# Mutating a minibinder against the MutL dimerisation domain

The target is a bacterial MutL C-terminal dimerisation domain-containing protein.

Target sequence: MVNEKFIDAVDRAKLYVSKLASQKNDYSDSIDVNKIWQLNNAYIVSPVKSGIVIIDQKLAHQRILYERAINMLQNSSSSLPLSQTILFPVELKFSSHDYSNLLDALPFLNRIGFDLIKNETDSVVLESIPTDMLRGNEAKIISKILINFMSLLKNNMSKEKAIALSFSKHACIKHGDSLDNNEMVEIVNRLFGTKDPFICPQGRPSIIRIPINEIKAKF

Starting binder sequence: MSWAERVQYFKDLLIELNRREGDEEYARQLEESGIEAYLTFLLDEEERAALEAIIADLEEVYDELQ

Backbone model:
Amino acid sequence: MVNEKFIDAVDRAKLYVSKLASQKNDYSDSIDVNKIWQLNNAYIVSPVKSGIVIIDQKLAHQRILYERAINMLQNSSSSLPLSQTILFPVELKFSSHDYSNLLDALPFLNRIGFDLIKNETDSVVLESIPTDMLRGNEAKIISKILINFMSLLKNNMSKEKAIALSFSKHACIKHGDSLDNNEMVEIVNRLFGTKDPFICPQGRPSIIRIPINEIKAKF
Amino acid sequence: MSWAERVQYFKDLLIELNRREGDEEYARQLEESGIEAYLTFLLDEEERAALEAIIADLEEVYDELQ
């Protein structure tokens, strides 16, 4: 392809993408962690020069958990424990069918920070969970992860991706969960450390912007 | 066609055109970039209009290659 019109059109497209890629980095620099607040126990809100940025706390935490899980599963150098011990270890009992499914998932669950230890028959003891998972309802969350994991495997998804998606979906913070300032700051900092801070693992936006001009137009 | 579909179409088209020119490194970087999420959700009205104009130019030159 040597035609001048072709070269010019491709070069303009490349320049456009390059300009916007540099603006992508500006979001982490524009958020002042001293000015963020939680809205409706669901969103982290920040002023920026160009308007308002709104982060969905659930979808952001899903992205954070998903990328950490994928990294732990694909990277043997990440062998350090990222776990917190549960004060009262929980025995989880399963049907024979569900126990077989659990055993298939067990190496992956252990790699991402669940300390599940086989018991004598059709049961495991949960002693630790990942450090970035909220305490409470651990047995219910693991059950949901297993159900979702098996469903995703039926759709020819790799085991690593299936467990990472299931974990992030069910272990993340939820709408309705109250966050203090330190928790919000941690989510913001970890989100912008991910590869894809703008989108959750299922393809929904984790961050939106309301431009100042759109705000002005409302008055 | 939805805006998300327009954005993915743009990304795929730019990747294809760069691969046909032998710039595999740019195509790979763009493919791995995740830029489509930014383009889909974070552009203002002027930026969207600029993207539509760029897509139209790329479509014209792509059609001339066929």

Every structure and every effect on binding described here is a computational prediction, not a measurement.

## The binder's third and fourth helices

Does E60K enhance binding to the target? No, it is predicted to reduce it. In helix 4, the binder's Glu60 forms a salt bridge with the target's Lys5. The mutant cannot be placed on the target with confidence, plausibly because two positive charges now face each other. The starting design remains the reference, the best so far, on which each mutant is built and against which it is judged.

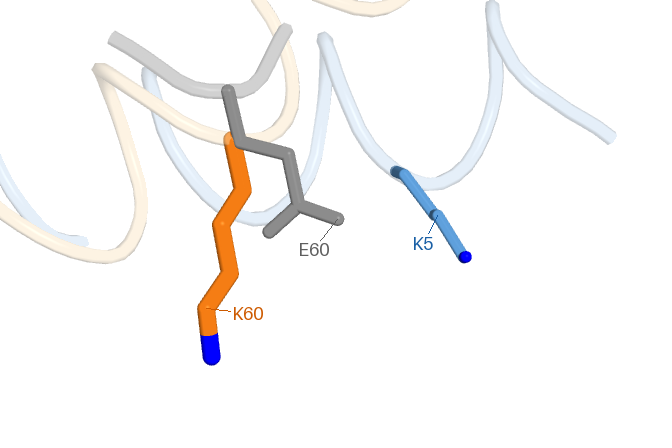
E60K beside the target's Lys5, with the old side chain gray, the new one orange and target residues blue. These views use one predicted model apiece and draw its polar contacts as dashes; some don't hold up in repeat predictions, and the text doesn't count them.

What is your verdict on L39Y+L51I: a help, a hindrance, or neither? A hindrance, by prediction. The binder's Leu39, in helix 3, grazes the target's Tyr16 and Leu20, while Leu51, in helix 4, rests on that same tyrosine. The mutant has no reliable modelled position. A bulky ring at 39 may crowd this surface, but either mutation could be responsible, and neither is kept.

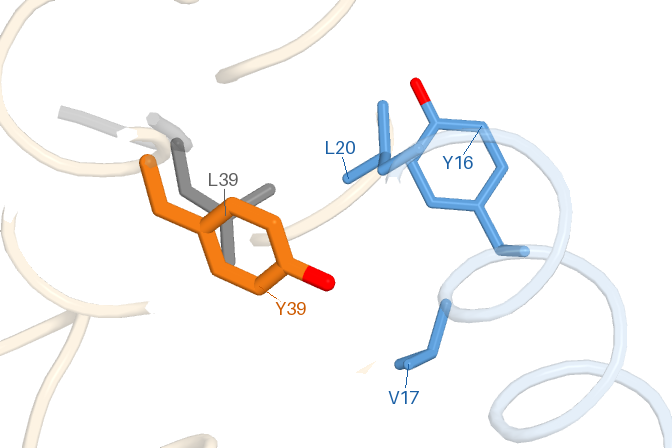
L39Y with the target's Tyr16, Val17 and Leu20.

Would F41R+E47Q be a stronger or a weaker candidate? Weaker, the prediction says. The binder's Phe41, in helix 3, lies against the target's Pro205. Glu47, in helix 4, pairs with the target's Arg209 and has a backbone hydrogen bond with its Tyr16. Again no trustworthy complex emerges. Putting a charge on a nonpolar patch and removing a salt bridge could each be costly, so the blame cannot be divided.

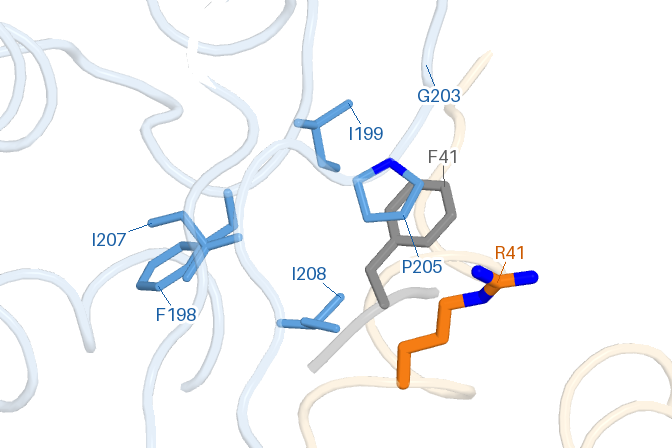
F41R with the target's Phe198, Pro205, Ile207 and Ile208.

How does N18S+Y38Q rate: does it help, hurt, or do neither? It is predicted to help. In helix 1, Ser18 gives up the hydrogen bond that Asn18 makes to the target's Lys14, and the binder's Glu21 gains a salt bridge to that lysine. In helix 3, Tyr38 spreads across the target's Leu20, Lys24, Tyr27 and Phe198 and hydrogen-bonds to Gln23. The slimmer Gln38 still touches Phe198 and bonds to the backbone of Leu20. An amide may suit this partly polar site better than a ring, though the pair alone cannot show that. This mutant becomes the reference.

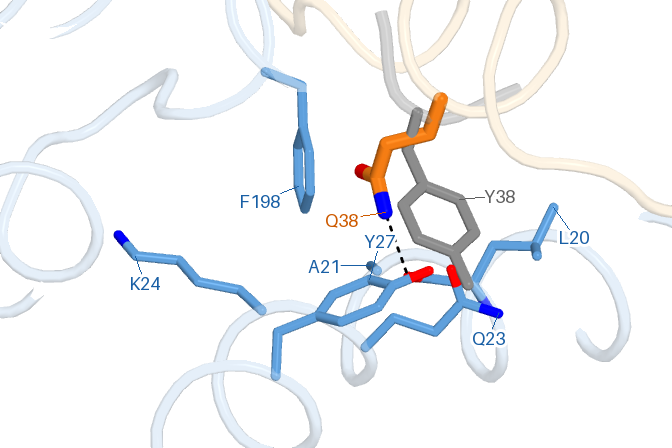
Y38Q with the target's Leu20, Gln23, Lys24, Tyr27 and Phe198.

Does G34T+L51V improve binding? Yes, it is expected to. The binder's Gly34, in helix 3, hardly reaches the target's Asp196. Threonine offers both a hydroxyl and a methyl group, and it hydrogen-bonds to Asp196 while touching Ile199. The binder's Val51 meets the target's Tyr16, as leucine does. The new contacts point toward Thr34, but the mutations arrive together, and both enter the reference.

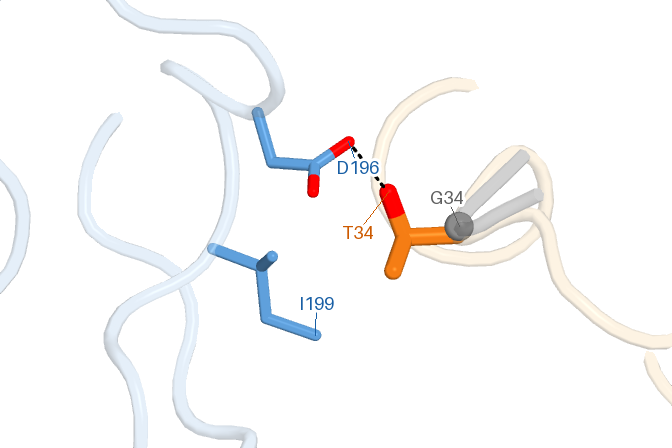
G34T with the target's Asp196 and Ile199.

## The first helix and the loop after helix 3

Is L14Y a help, a hindrance, or neither? A large predicted hindrance. The binder's Leu14, in helix 1, sits against the target's small Ala13. With tyrosine there, the modelling finds no dependable placement. Crowding is a tempting explanation, but there are no reliable contacts to check it against. Leucine stays.

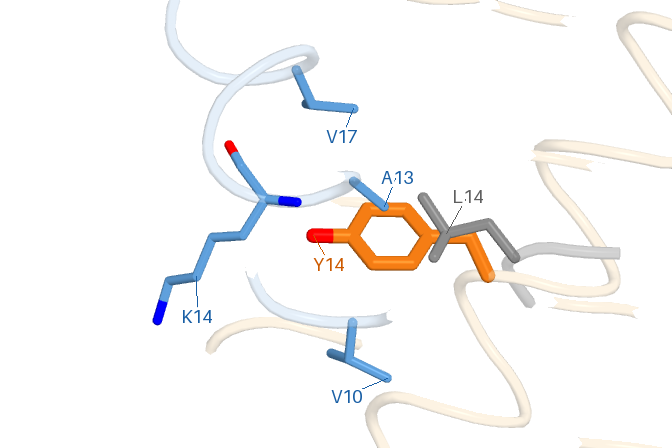
L14Y with the target's Val10, Ala13, Lys14 and Val17.

Would D44M make a stronger candidate or a weaker one? Weaker, as modelled. The binder's loop residue Asp44 touches the target's Pro211, whereas methionine reaches to Ser50. Nearby, the binder's Leu42 gains a backbone hydrogen bond with the target's Tyr27 but loses Ile207 and Ile208, and Gln38 loses a hydrogen bond to the target's Gln23. The long nonpolar side chain seems to unsettle its neighbours, and it is dropped.

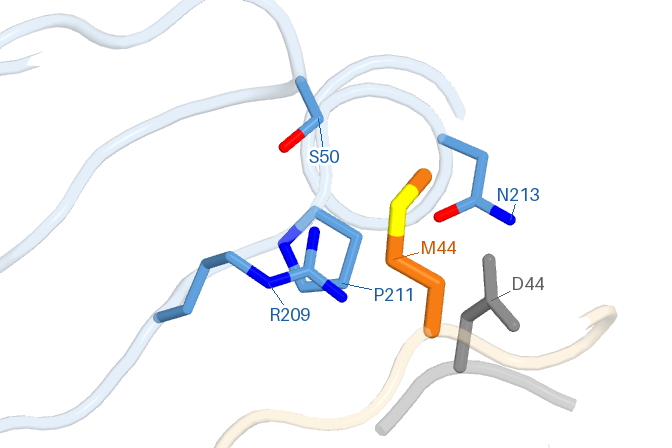
D44M with the target's Ser50, Arg209, Pro211 and Asn213.

How would you rate L42M? It helps, according to the prediction. The binder's Leu42 nestles among the target's Tyr27, Phe198, Ile207, Ile208 and Arg209, with a backbone hydrogen bond to the arginine. Methionine keeps all of these. In addition, the binder's Asp44 now pairs with Arg209, and its Gln38 settles against the target's Leu20. A flexible, unbranched side chain probably fits this largely hydrophobic pocket more comfortably. Met42 joins the reference.

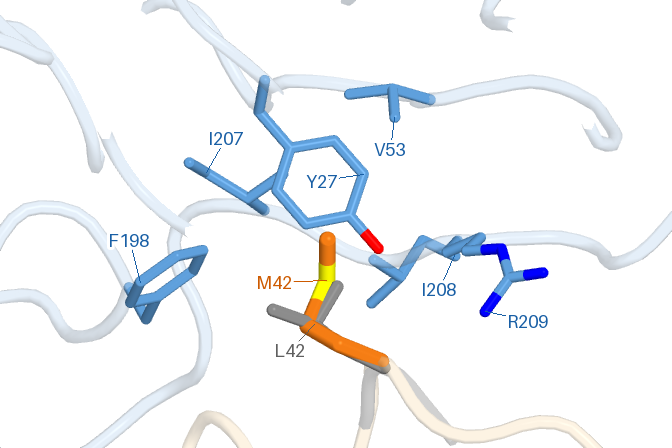
L42M with the target's Tyr27, Phe198, Ile207, Ile208 and Arg209.

## Polar positions around the interface

Does E47K enhance binding? No, predicted binding falls sharply. The binder's Glu47 forms a salt bridge with the target's Arg209, while lysine lies against the target's Leu20 instead. The binder's Gln38 loses contacts with Leu20 and Gln23, and its Phe41 shifts from Pro205 to Tyr27 and Phe198. Repulsion from the arginine likely disturbs the whole region. Together with the earlier mutant containing E47Q, this argues for the acid, which stays.

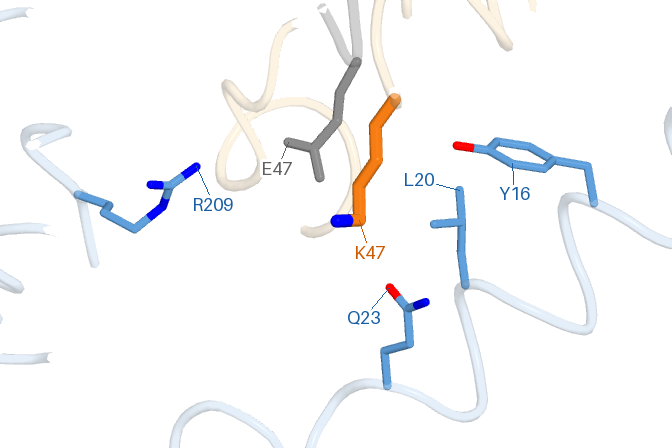
E47K with the target's Tyr16, Leu20, Gln23 and Arg209.

What is your verdict on S18N? Neither help nor hindrance, in the prediction. Ser18 only brushes the target's Val10 and Lys14. Asparagine restores the hydrogen bond to Lys14, but the binder's Glu21 loses its salt bridge there, along with an unfavorable approach to the target's Asp11. The binder's Arg48 also parts from the target's Glu214. These changes may cancel, suggesting that Y38Q supplied the earlier gain. The reference keeps serine.

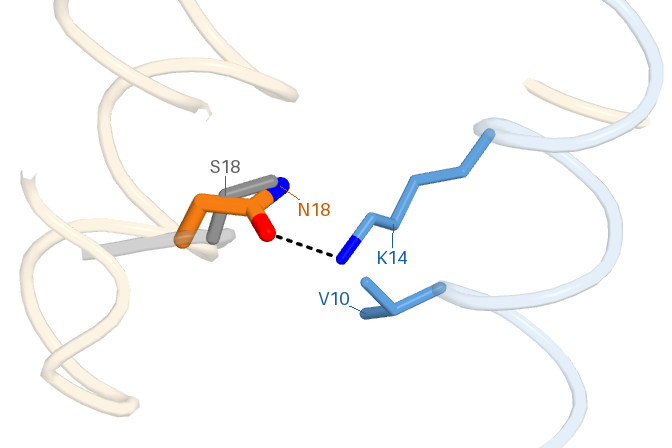
S18N with the target's Val10 and Lys14.

Would E64D be stronger or weaker? Neither; it is computed to be equivalent. Near the end of helix 4, the binder's Glu64 pairs with the target's Lys5. Aspartate, one carbon shorter, scarcely reaches it. This bridge appears dispensable, perhaps because the binder's Glu60 serves the same lysine. The reference is unchanged.

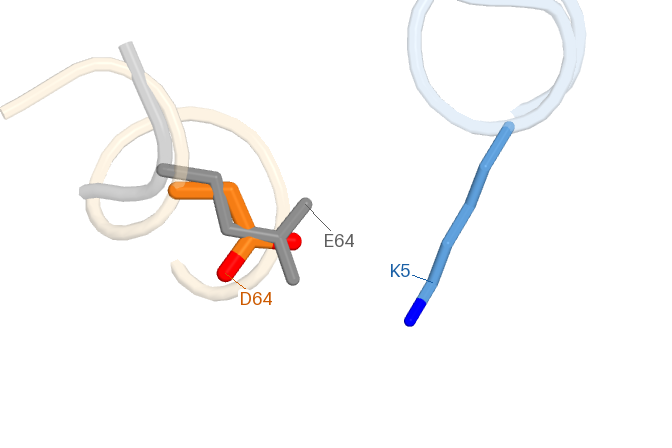
E64D beside the target's Lys5.

## Along the target's N-terminal helix

Does L14Y+V51L help, hurt, or leave things level? Predicted binding stays about level. The binder's Tyr14 extends beyond leucine's contact with the target's Ala13 to Lys14 and Val17, and hydrogen-bonds to the Lys14 backbone. Leu51, like valine, touches the target's Tyr16. So the ring can fit, although L14Y alone fares very poorly. The contacts do not explain why position 51 should make that difference. The pair is not adopted.

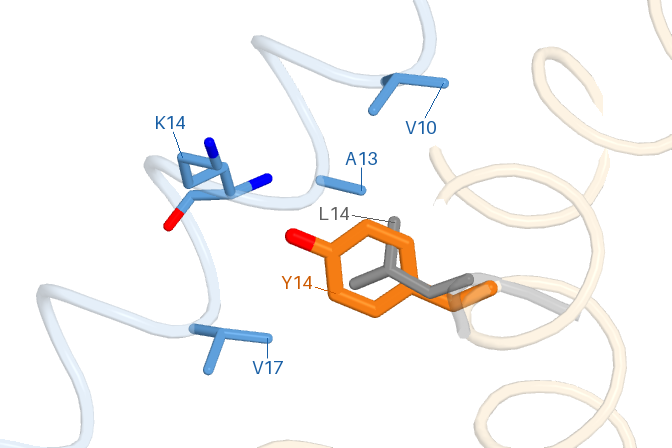
L14Y with the target's Val10, Ala13, Lys14 and Val17.

Does Q38E+R48L strengthen binding? No, it is predicted to weaken it greatly. The binder's Gln38 hydrogen-bonds to the target's Gln23 and Leu20 backbone, but Glu38 retains only the contact with Phe198. A charged carboxylate cannot donate hydrogen bonds as an amide does. In helix 4, Leu48 forfeits the salt bridge from Arg48 to the target's Glu214 and finds no lasting partner. The binder's Phe41 also loses its backbone bond to the target's Arg209. Either mutation may contribute, and both are discarded.

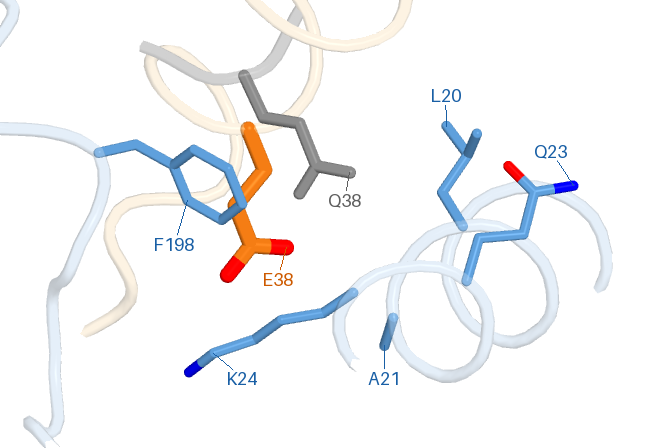
Q38E with the target's Leu20, Gln23, Lys24 and Phe198.

Is R20Q+D57G a help or a hindrance? Neither, really, as computed. Position 20 in the binder's first helix only skims the target's Val2 and Phe6, whichever residue it holds. In helix 4, glycine removes the salt bridge from Asp57 to the target's Arg12 and makes just a faint contact with Ala9. That bridge seems to matter little, unless Gln20 compensates. The reference stands.

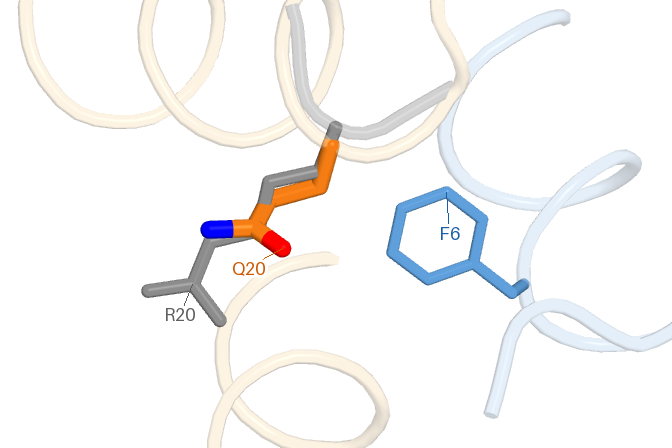
R20Q beside the target's Phe6.

Would S18N+V51L be a stronger or a weaker candidate? It is predicted to be about equal. The binder's Asn18 again takes the target's Lys14 at the expense of Glu21, and Leu51 keeps the contact with the target's Tyr16. Since S18N alone is neutral, leucine and valine look interchangeable here, which supports Thr34 as the source of the earlier gain. Nothing is carried forward.

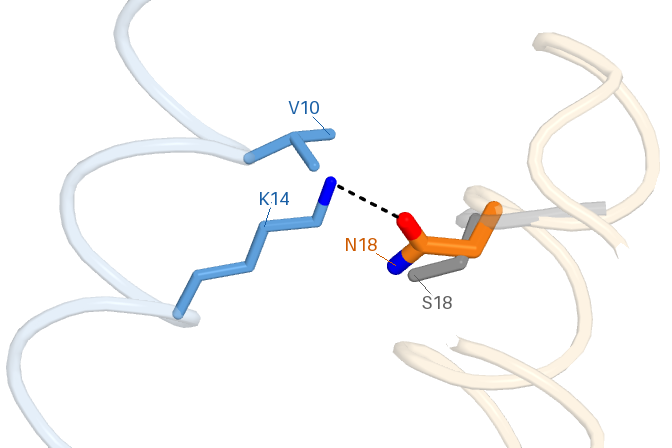
S18N with the target's Val10 and Lys14.

How does L17Y+E64D rate? Neutral, by prediction. In helix 1, the binder's Tyr17 covers the target's Phe6 and Val10, just as leucine does. Asp64 loses the bridge to the target's Lys5 and only grazes Asn3. With E64D neutral by itself, the larger ring seems tolerated but finds no additional partner. The reference holds.

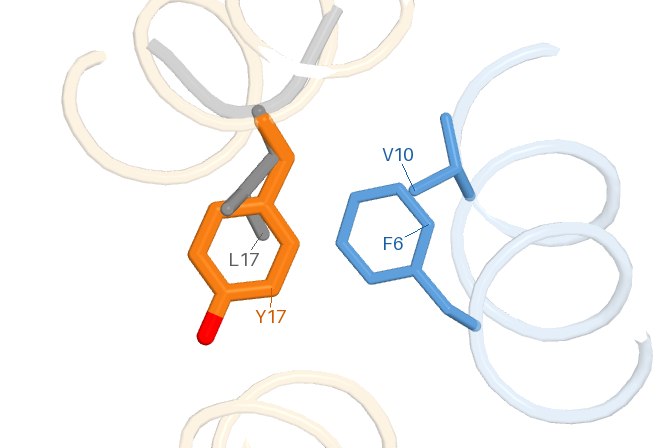
L17Y with the target's Phe6 and Val10.

## The whole interface

The best design carries N18S+G34T+Y38Q+L42M+L51V. It is predicted to bind far better than the starting design, and its interface is modelled with confidence.

Final binder sequence: MSWAERVQYFKDLLIELSRREGDEEYARQLEESTIEAQLTFMLDEEERAAVEAIIADLEEVYDELQ

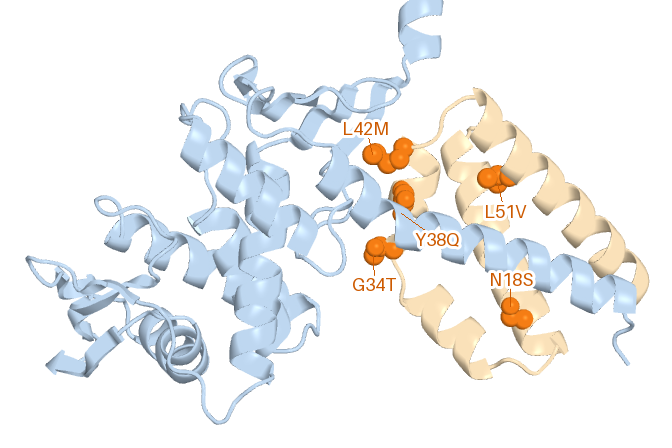
The final complex, with the target pale blue, the binder pale orange and side chains that differ from the start shown as orange spheres.

What does this target want from a binder? The predictions favor careful fitting of helix 3 and the following loop. They prefer methionine at binder position 42, in the pocket around the target's Tyr27 and Phe198. With less certainty, they favor a neutral amide at 38 and threonine at 34, facing the target's Asp196 and Ile199. Phe41 is worth keeping against the target's Pro205, as are acids at binder positions 44 and 47 near Arg209, and at 60 near Lys5.

Nonpolar binder residues, including Leu14, Leu17, Val51, Ile54, Leu58 and Val61, cover the target's N-terminal helix, though the last three are untested. Binder positions 17, 18, 20, 57 and 64 tolerate the changes tried, and 51 accepts valine or leucine.

The predictions disfavor lysine at 47 or 60, methionine at 44, and tyrosine at 14 when 51 is valine. They also warn against L39Y+L51I, F41R+E47Q and Q38E+R48L, although only as pairs.